Target: tetracyclin repressor-like C-terminal domain-containing protein, from bacteria.

Target sequence: MAQRQMLWFQEASQNQGMYFKECDVLSLHQPLLKILERGIKEGHFRPLKPFLALTHILSVCLFYFTVHENWKHLTPDIDRLSPEAIEEHIEEAIAFIMAGVKRA

Starting minibinder: MKKILEKGKDIYFIEKALTILIILRPADEQGENVDVNDFKEYFTDEEFEEFKELVKEREEKRKQ

Structure prediction before any mutation:
């Protein structure tokens, strides 16, 4: 059980590394970090740690797509890349991120 | 969206575009000045036009 879970994490990590190399999402680091830092400084966001906040936000957005082939093994009856499924992911990811960054 | 999902190269465009869209919404709602043109350099001209259509589509859906 623990060994199988470790293999899952290893595969996700390796795929994420290949994903970053073949997808230029990391080039967005500076504009996204700028938005976060401004929001923190102006008091719109909680006093987040900017690099970690960016890392966590990117994880929420991207993990869904990084492991998309694995969804077939977990929910074989649902196309997690359908327009409807992606729309749901977007809405839930926005809500999750808003709850995490918003000053109460 | 369906057209974008039918090509492997386009999945990288989809992931980039949606990541930006997801991040833009909280910033916009918190009163940050967010301009989609700040992200133009990360797309080809054709991709950027498609990205702008995705932003417009989501804004119209939100207002429903």
């Amino acid at each position: 059980m623990a060994q199988r879970q470790m293999l899952w994490f290893q595969e996700a990590s390796q795929n994420q590394g290949m994903y970053f190399k073949e997808c230029d999402v990391l080039s967005l680091h500076q504009p996204l970090l700028k938005i976060l830092e401004r929001g923190i400084k102006e008091g719109h966001f909680r006093p987040l740690k900017p690099f970690l906040a960016l890392t966590h936000i990117l994880s929420v957005c991207l993990f869904y797509f990084t492991v998309h082939e694995n969804w077939k093994h977990l929910t074989p009856d649902i196309d997690r890349l359908s327009p409807e499924a992606i729309e749901e992911h977007i809405e839930e990811a926005i809500a999750f991120i808003m709850a995490g960054v918003k000053r109460a | 969206m369906k057209k974008i999902l039918e090509k492997g190269k386009d999945i990288y465009f989809i992931e980039k575009a949606l990541t930006i869209l997801i991040i833009l919404r909280p910033a916009d709602e918190q009163g940050e000045n967010v301009d989609v043109n700040d992200f133009k350099e990360y797309f080809t001209d054709e991709e950027f036009e498609e990205f702008k259509e995705l932003v417009k589509e989501r804004e119209e859906k939100r207002k429903q």

All structures and binding effects below were predicted from modelled interfaces, not measured.

Round 1 tried L18E/F39W/Y42F in binder helices 1 and 2. The starting design could not be placed reliably on the target, so the old residues had no assignable contacts. With these mutations, engagement was predicted to be impaired. The variant could not be placed either, leaving the loss unexplained.

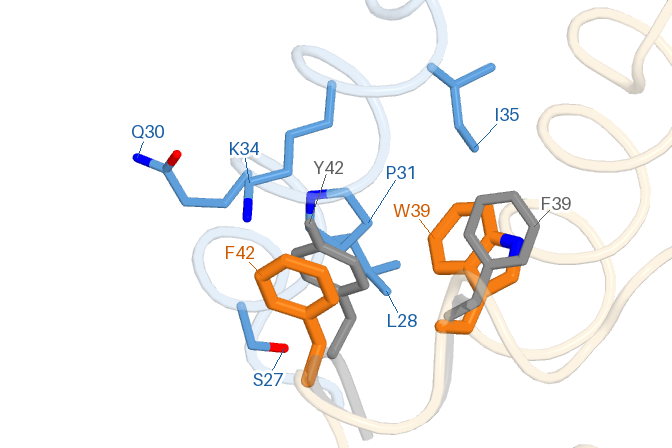
F39W/Y42F near target L28, P31 and I35, with the old binder overlaid on the new pose (old side chains gray, new ones orange, target residues blue). Each close-up shows one of several predicted models, with close polar atoms joined by dashes; some don't hold up in repeat predictions, and the text doesn't count them.

Round 2 tested Y42F alone on the starting design, removing a hydroxyl from helix 2. Predicted binding was, tentatively, reduced. The binder's position remained uncertain, so no particular contact could be blamed.

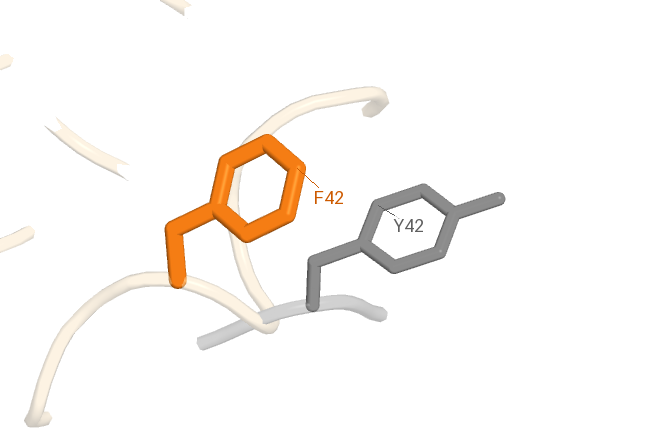
Y42F, with the old binder overlaid on the new pose.

Round 3 made L5N/I11H/E32S, changing two loop residues and position 11 in helix 1, none with known partners. The set was a predicted setback for binding. Again no dependable structure emerged to explain it, and the starting design stayed.

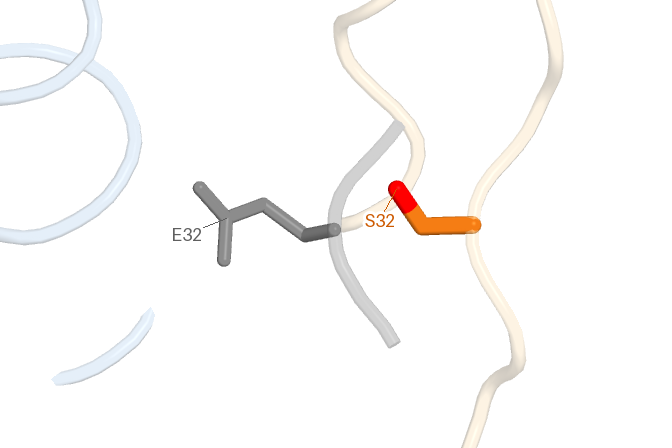
E32S, with the old binder superimposed on the new pose.

Round 4 replaced the same loop glutamate through E32L. Against the starting design, its modelled binding was judged far better. The binder now had a well-defined placement, with its L32 against target I35, R38, G39, H44 and F45. Leucine probably anchored the loop in a largely nonpolar patch that suited glutamate poorly. E32L was carried forward.

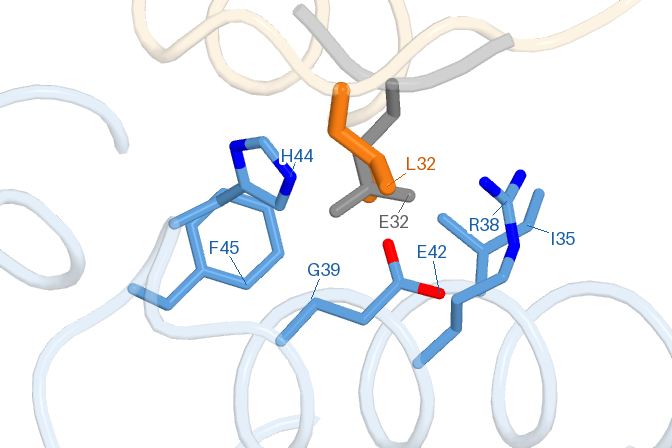
E32L among target I35, R38, G39, H44 and F45.

Round 5 tried R58W in helix 3, where the arginine formed salt bridges with target E87 and E91. Computed binding was on par with that of the best design so far. The tryptophan lay against target I90, E91 and I94, while binder K61 picked up a salt bridge to E91. These contacts may have offset the lost charge pairs. R58 was retained.

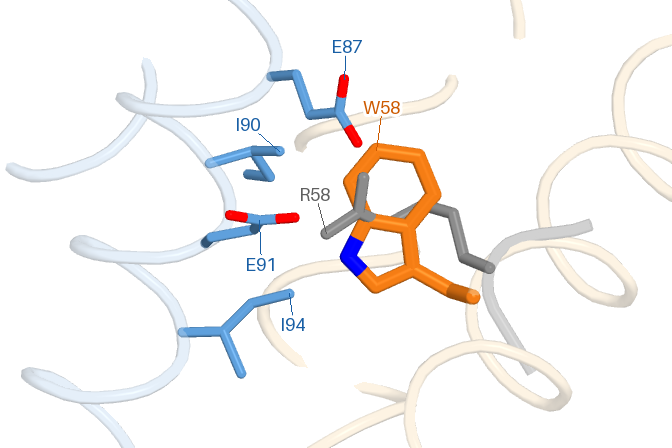
R58W beside target E87, I90, E91 and I94.

Round 6 made L5I at a loop residue that touched target P83 and I86. The prediction was essentially no change in affinity. Isoleucine made no lasting contact with the target, suggesting that this contact contributed little. The mutation was not kept.

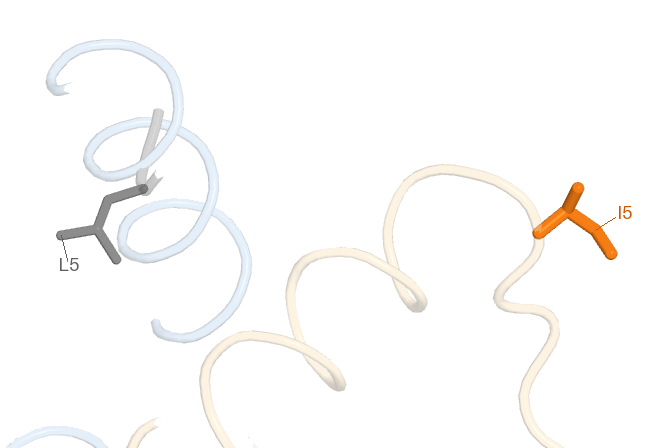
L5I, with the old binder overlaid on the new pose.

Round 7 introduced G31L beside the binder's L32, where the glycine only grazed target H44. Engagement was expected to be severely impaired. The variant no longer had a reliable placement and was dropped. The loop may have needed glycine's small size or unusual backbone freedom to seat the neighboring leucine.

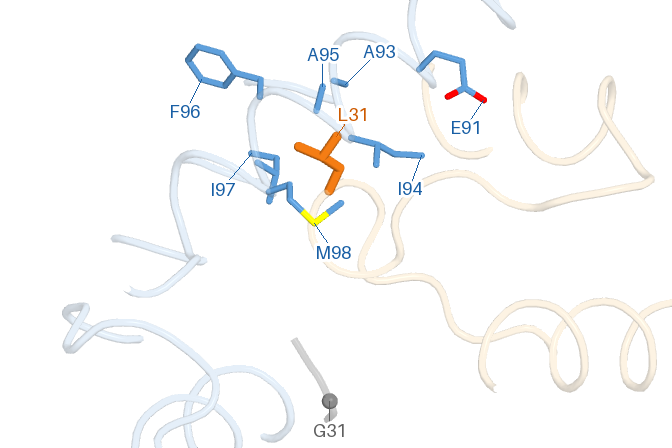
G31L overlaid on the earlier design's pose, near target I94, I97 and M98.

Round 8 combined I11L/E15A/L32I. In helix 1, I11 had touched target F65 and E15 had touched target L62 and F65, while binder L32 sat in its patch around H44. Predicted binding was, tentatively, reduced. Binder L11 moved to target L81, A15 kept only F65, and I32 lost target I35. Elsewhere, contacts with target D24 and K102 disappeared, and others formed with P31 and I35. A shorter side chain at 15 or altered branching at 32 could have loosened the fit, but neither was tested alone. The set was discarded.

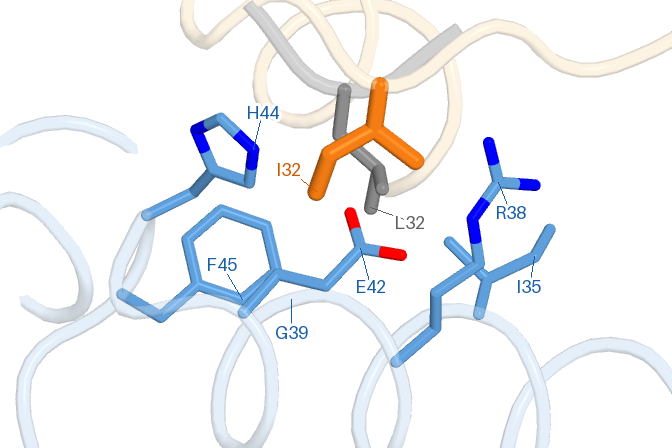
L32I among target I35, R38, H44 and F45.

Round 9 made P26V in helix 1, where the proline rested on target I97 and M98. This was a predicted improvement for binding. Valine kept both partners and added target I94. Binder Q30 also reached target M98, although binder I22 lost A93 and I97. Valine probably covered this hydrophobic surface better, and restoring a backbone NH may have helped the helix. P26V was carried forward.

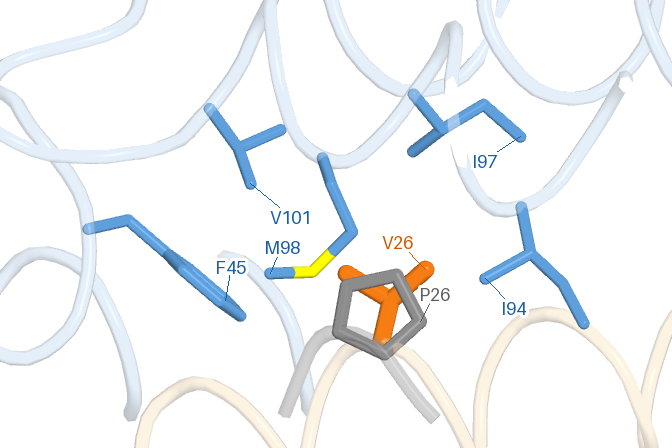
P26V facing target I94, I97 and M98.

Round 10 tested N33T at a loop residue whose backbone hydrogen-bonded to target R38. Against the best design so far, its computed binding was judged equivalent. Threonine made the same bond, consistent with an interaction that depended little on the side chain. N33 stayed.

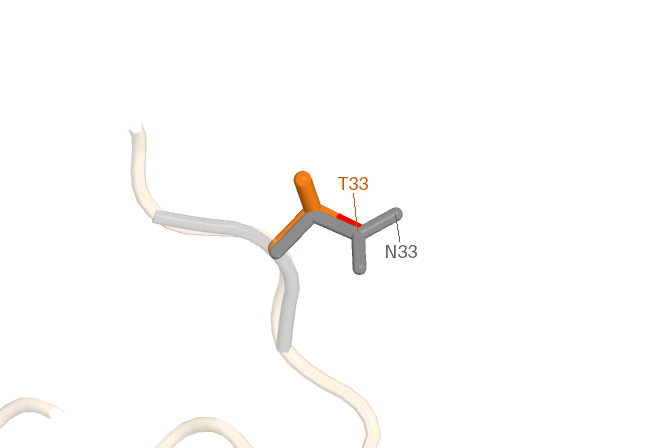
N33T in the binder loop.

Round 11 introduced L32D at the binder leucine that contacted target I35, R38, G39, H44 and F45. Modelled binding was far worse than that of the best design so far. Aspartate formed a salt bridge with R38 but lost the other partners. The binder shifted, rearranging helix 1 contacts around target L28, C61 and F65. A charge pair apparently could not replace the nonpolar packing, and leucine was retained.

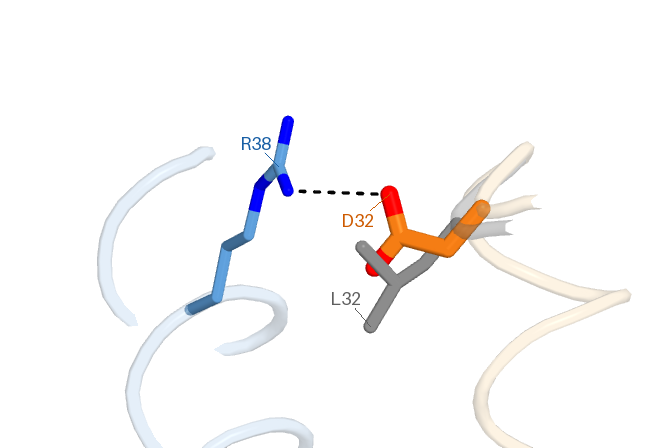
L32D and target R38, with the old binder overlaid on the new pose.

Round 12 combined L18V/I23M/N33K. In helix 1, L18 had touched target F65 and I90, and I23 had touched target L32 and I57, while the loop backbone at N33 bonded to target R38. The predicted outcome was a gain of affinity. All three new residues kept those partners. Binder I11, T19 and I22 gained contacts with target L81, L28 and A93, respectively, and binder M1 lost target I86. The helix may have settled more snugly, but no single mutation could be credited. All three were carried forward.

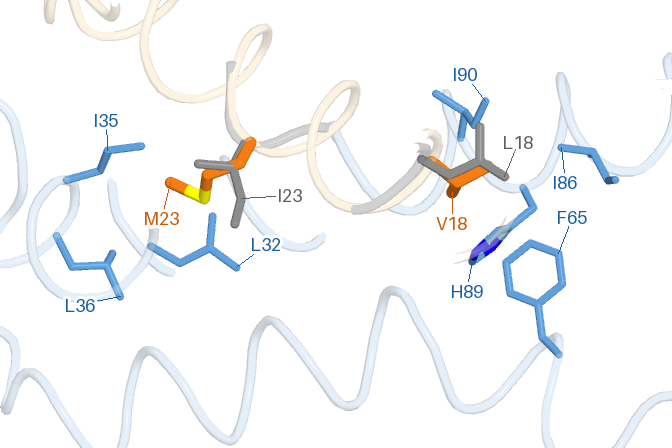
L18V/I23M near target L32, I35, F65 and I90.

Round 13 tried Y12K/Q30L/E57D. In helix 1, Y12 had touched target R4, and Q30 had hydrogen-bonded to target H44 while lying against F45, M98 and K102. E57 in helix 3 had no stable partner. Engagement was expected to be preserved. Binder K12 only brushed target E22, D57 stayed free, and binder M1 regained target I86. L30 kept the packing and its backbone bond but lost the side-chain bond to H44. The lost contacts seemed dispensable, unless opposing effects had cancelled. The set was not adopted.

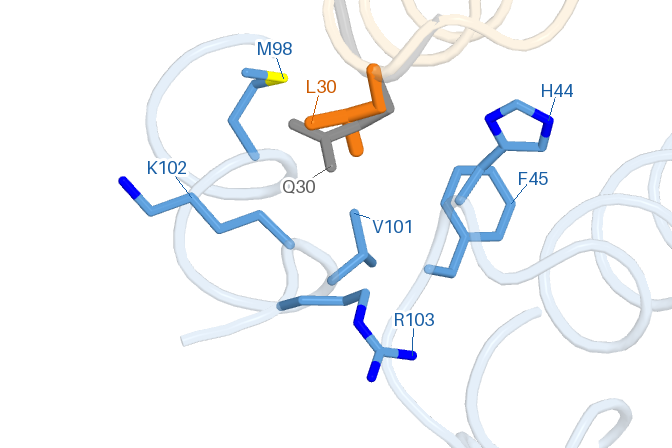
Q30L from the combined variant, near target H44, F45, M98 and K102.

Round 14 isolated Q30L, removing the amide that bonded to the backbone of target H44. Predicted binding was, tentatively, unchanged. Leucine again kept the main-chain bond to H44 and the contacts with target F45, M98 and K102, while binder I11 lost target L81. Packing and backbone position probably mattered more here than the amide. Q30 stayed.

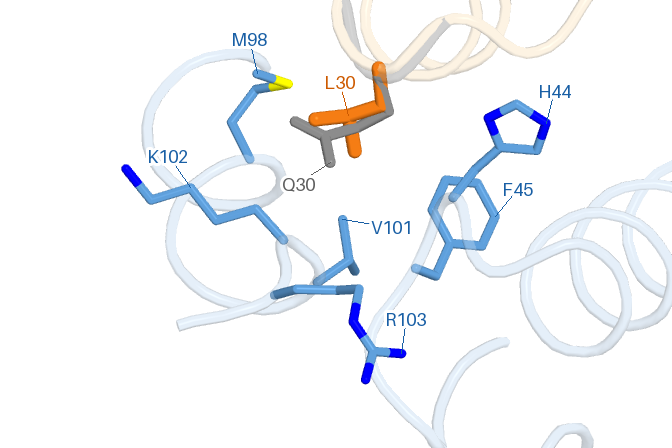
Q30L alone, near target H44, F45, M98 and K102.

Round 15 made I22Q/V26S/R58K. Binder I22 had sat against target C61, I90, A93 and I94, V26 had covered I94, I97 and M98, and R58 had paired with E87 and E91. The set was a large predicted setback for binding. K58 kept both salt bridges, but Q22 traded target I90 and A93 for I97, and S26 only skimmed its surroundings. Binder M23 also moved from target I57 toward I35 and L36. Polar groups facing a hydrophobic surface were the likely cause, though their separate effects were unknown. None was kept.

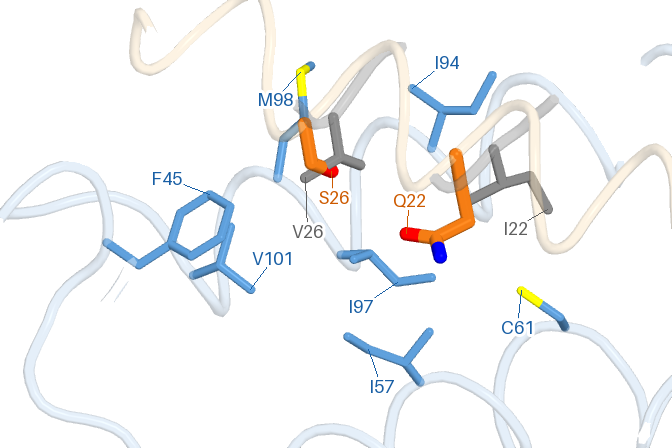
I22Q/V26S near target C61, I94, I97 and M98.

Round 16 tested I11L alone, where the isoleucine now touched target L81. Against the best design so far, its modelled binding was judged equivalent. Leucine made only glancing contact with target F65 and H68, and was not adopted. This tolerance suggested that the loss in round 8 came from the other mutations, although the background had since changed.

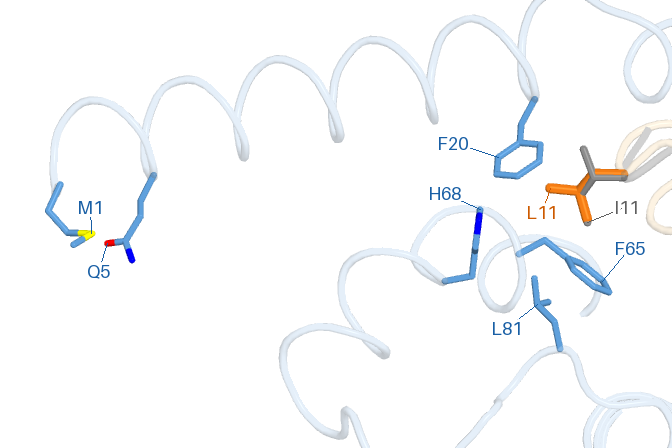
I11L near target F65, H68 and L81.

Round 17 made I22L at the helix 1 residue contacting target C61, I90, A93 and I94. Computed binding was worse than that of the best design so far. Leucine reached target I97 instead of I90, while binder T19 lost target C61 and binder V26 lost target I94. Since both side chains are hydrophobic and equal in size, shape probably made the difference. I22 was retained.

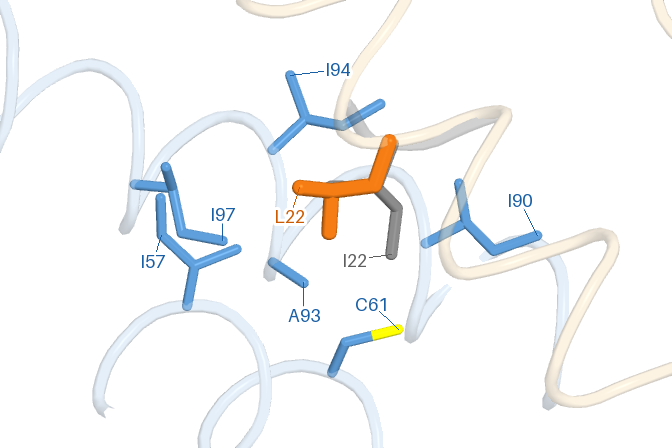
I22L among target C61, I90, A93, I94 and I97.

Round 18 tried I14L in helix 1, where the isoleucine leaned on target F65. No appreciable change in affinity was predicted. Leucine met the same aromatic ring, suggesting that this contact was insensitive to branching. I14 stayed.

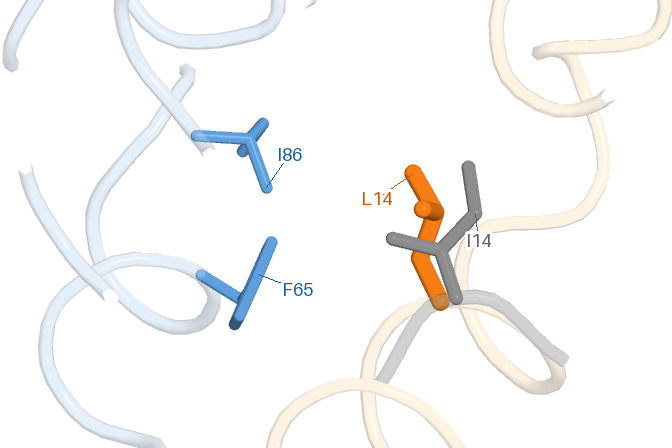
I14L beside target F65 and I86.

The best design overall came from round 12 and carried L18V/I23M/P26V/E32L/N33K. Its interface was confidently modelled, and its predicted binding was far better than that of the starting design.

Final sequence: MKKILEKGKDIYFIEKAVTILIMLRVADEQGLKVDVNDFKEYFTDEEFEEFKELVKEREEKRKQ

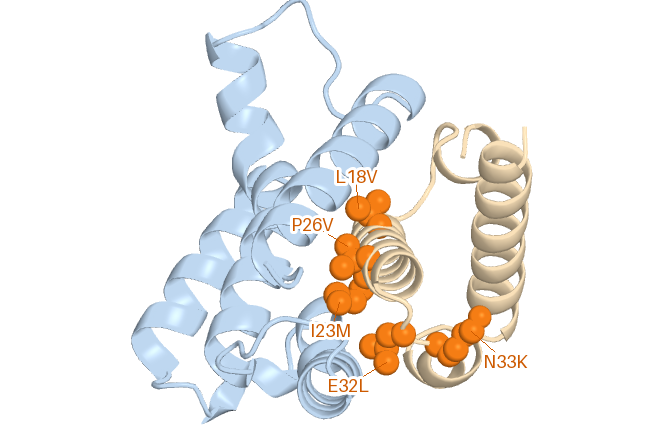
The final complex, with the target pale blue, the binder pale orange and the side chains changed from the start as orange spheres.

Overall, the predictions favored a hydrophobic helix face followed by an anchored loop. The clearest preference was leucine at binder position 32, against target I35, R38, G39, H44 and F45, with glycine before it. Along helix 1, they favored isoleucine at 22 against target C61, I90, A93 and I94, and valine at 26 against I94, I97 and M98. Binder V18, M23 and K33 were supported only as a set.

Around this core, the binder backbone at 30, 31 and 33 bonded to target H44 or R38, and binder K16, R25 and R58 paired with target carboxylates. Binder F39 and Y42 covered the area around target P31. Binder positions 5, 11, 14, 30, 33 and 58 each tolerated the single mutation tried. The predictions argued against an acidic residue at 32, a bulky one at 31, leucine at 22, and making 22 and 26 polar together.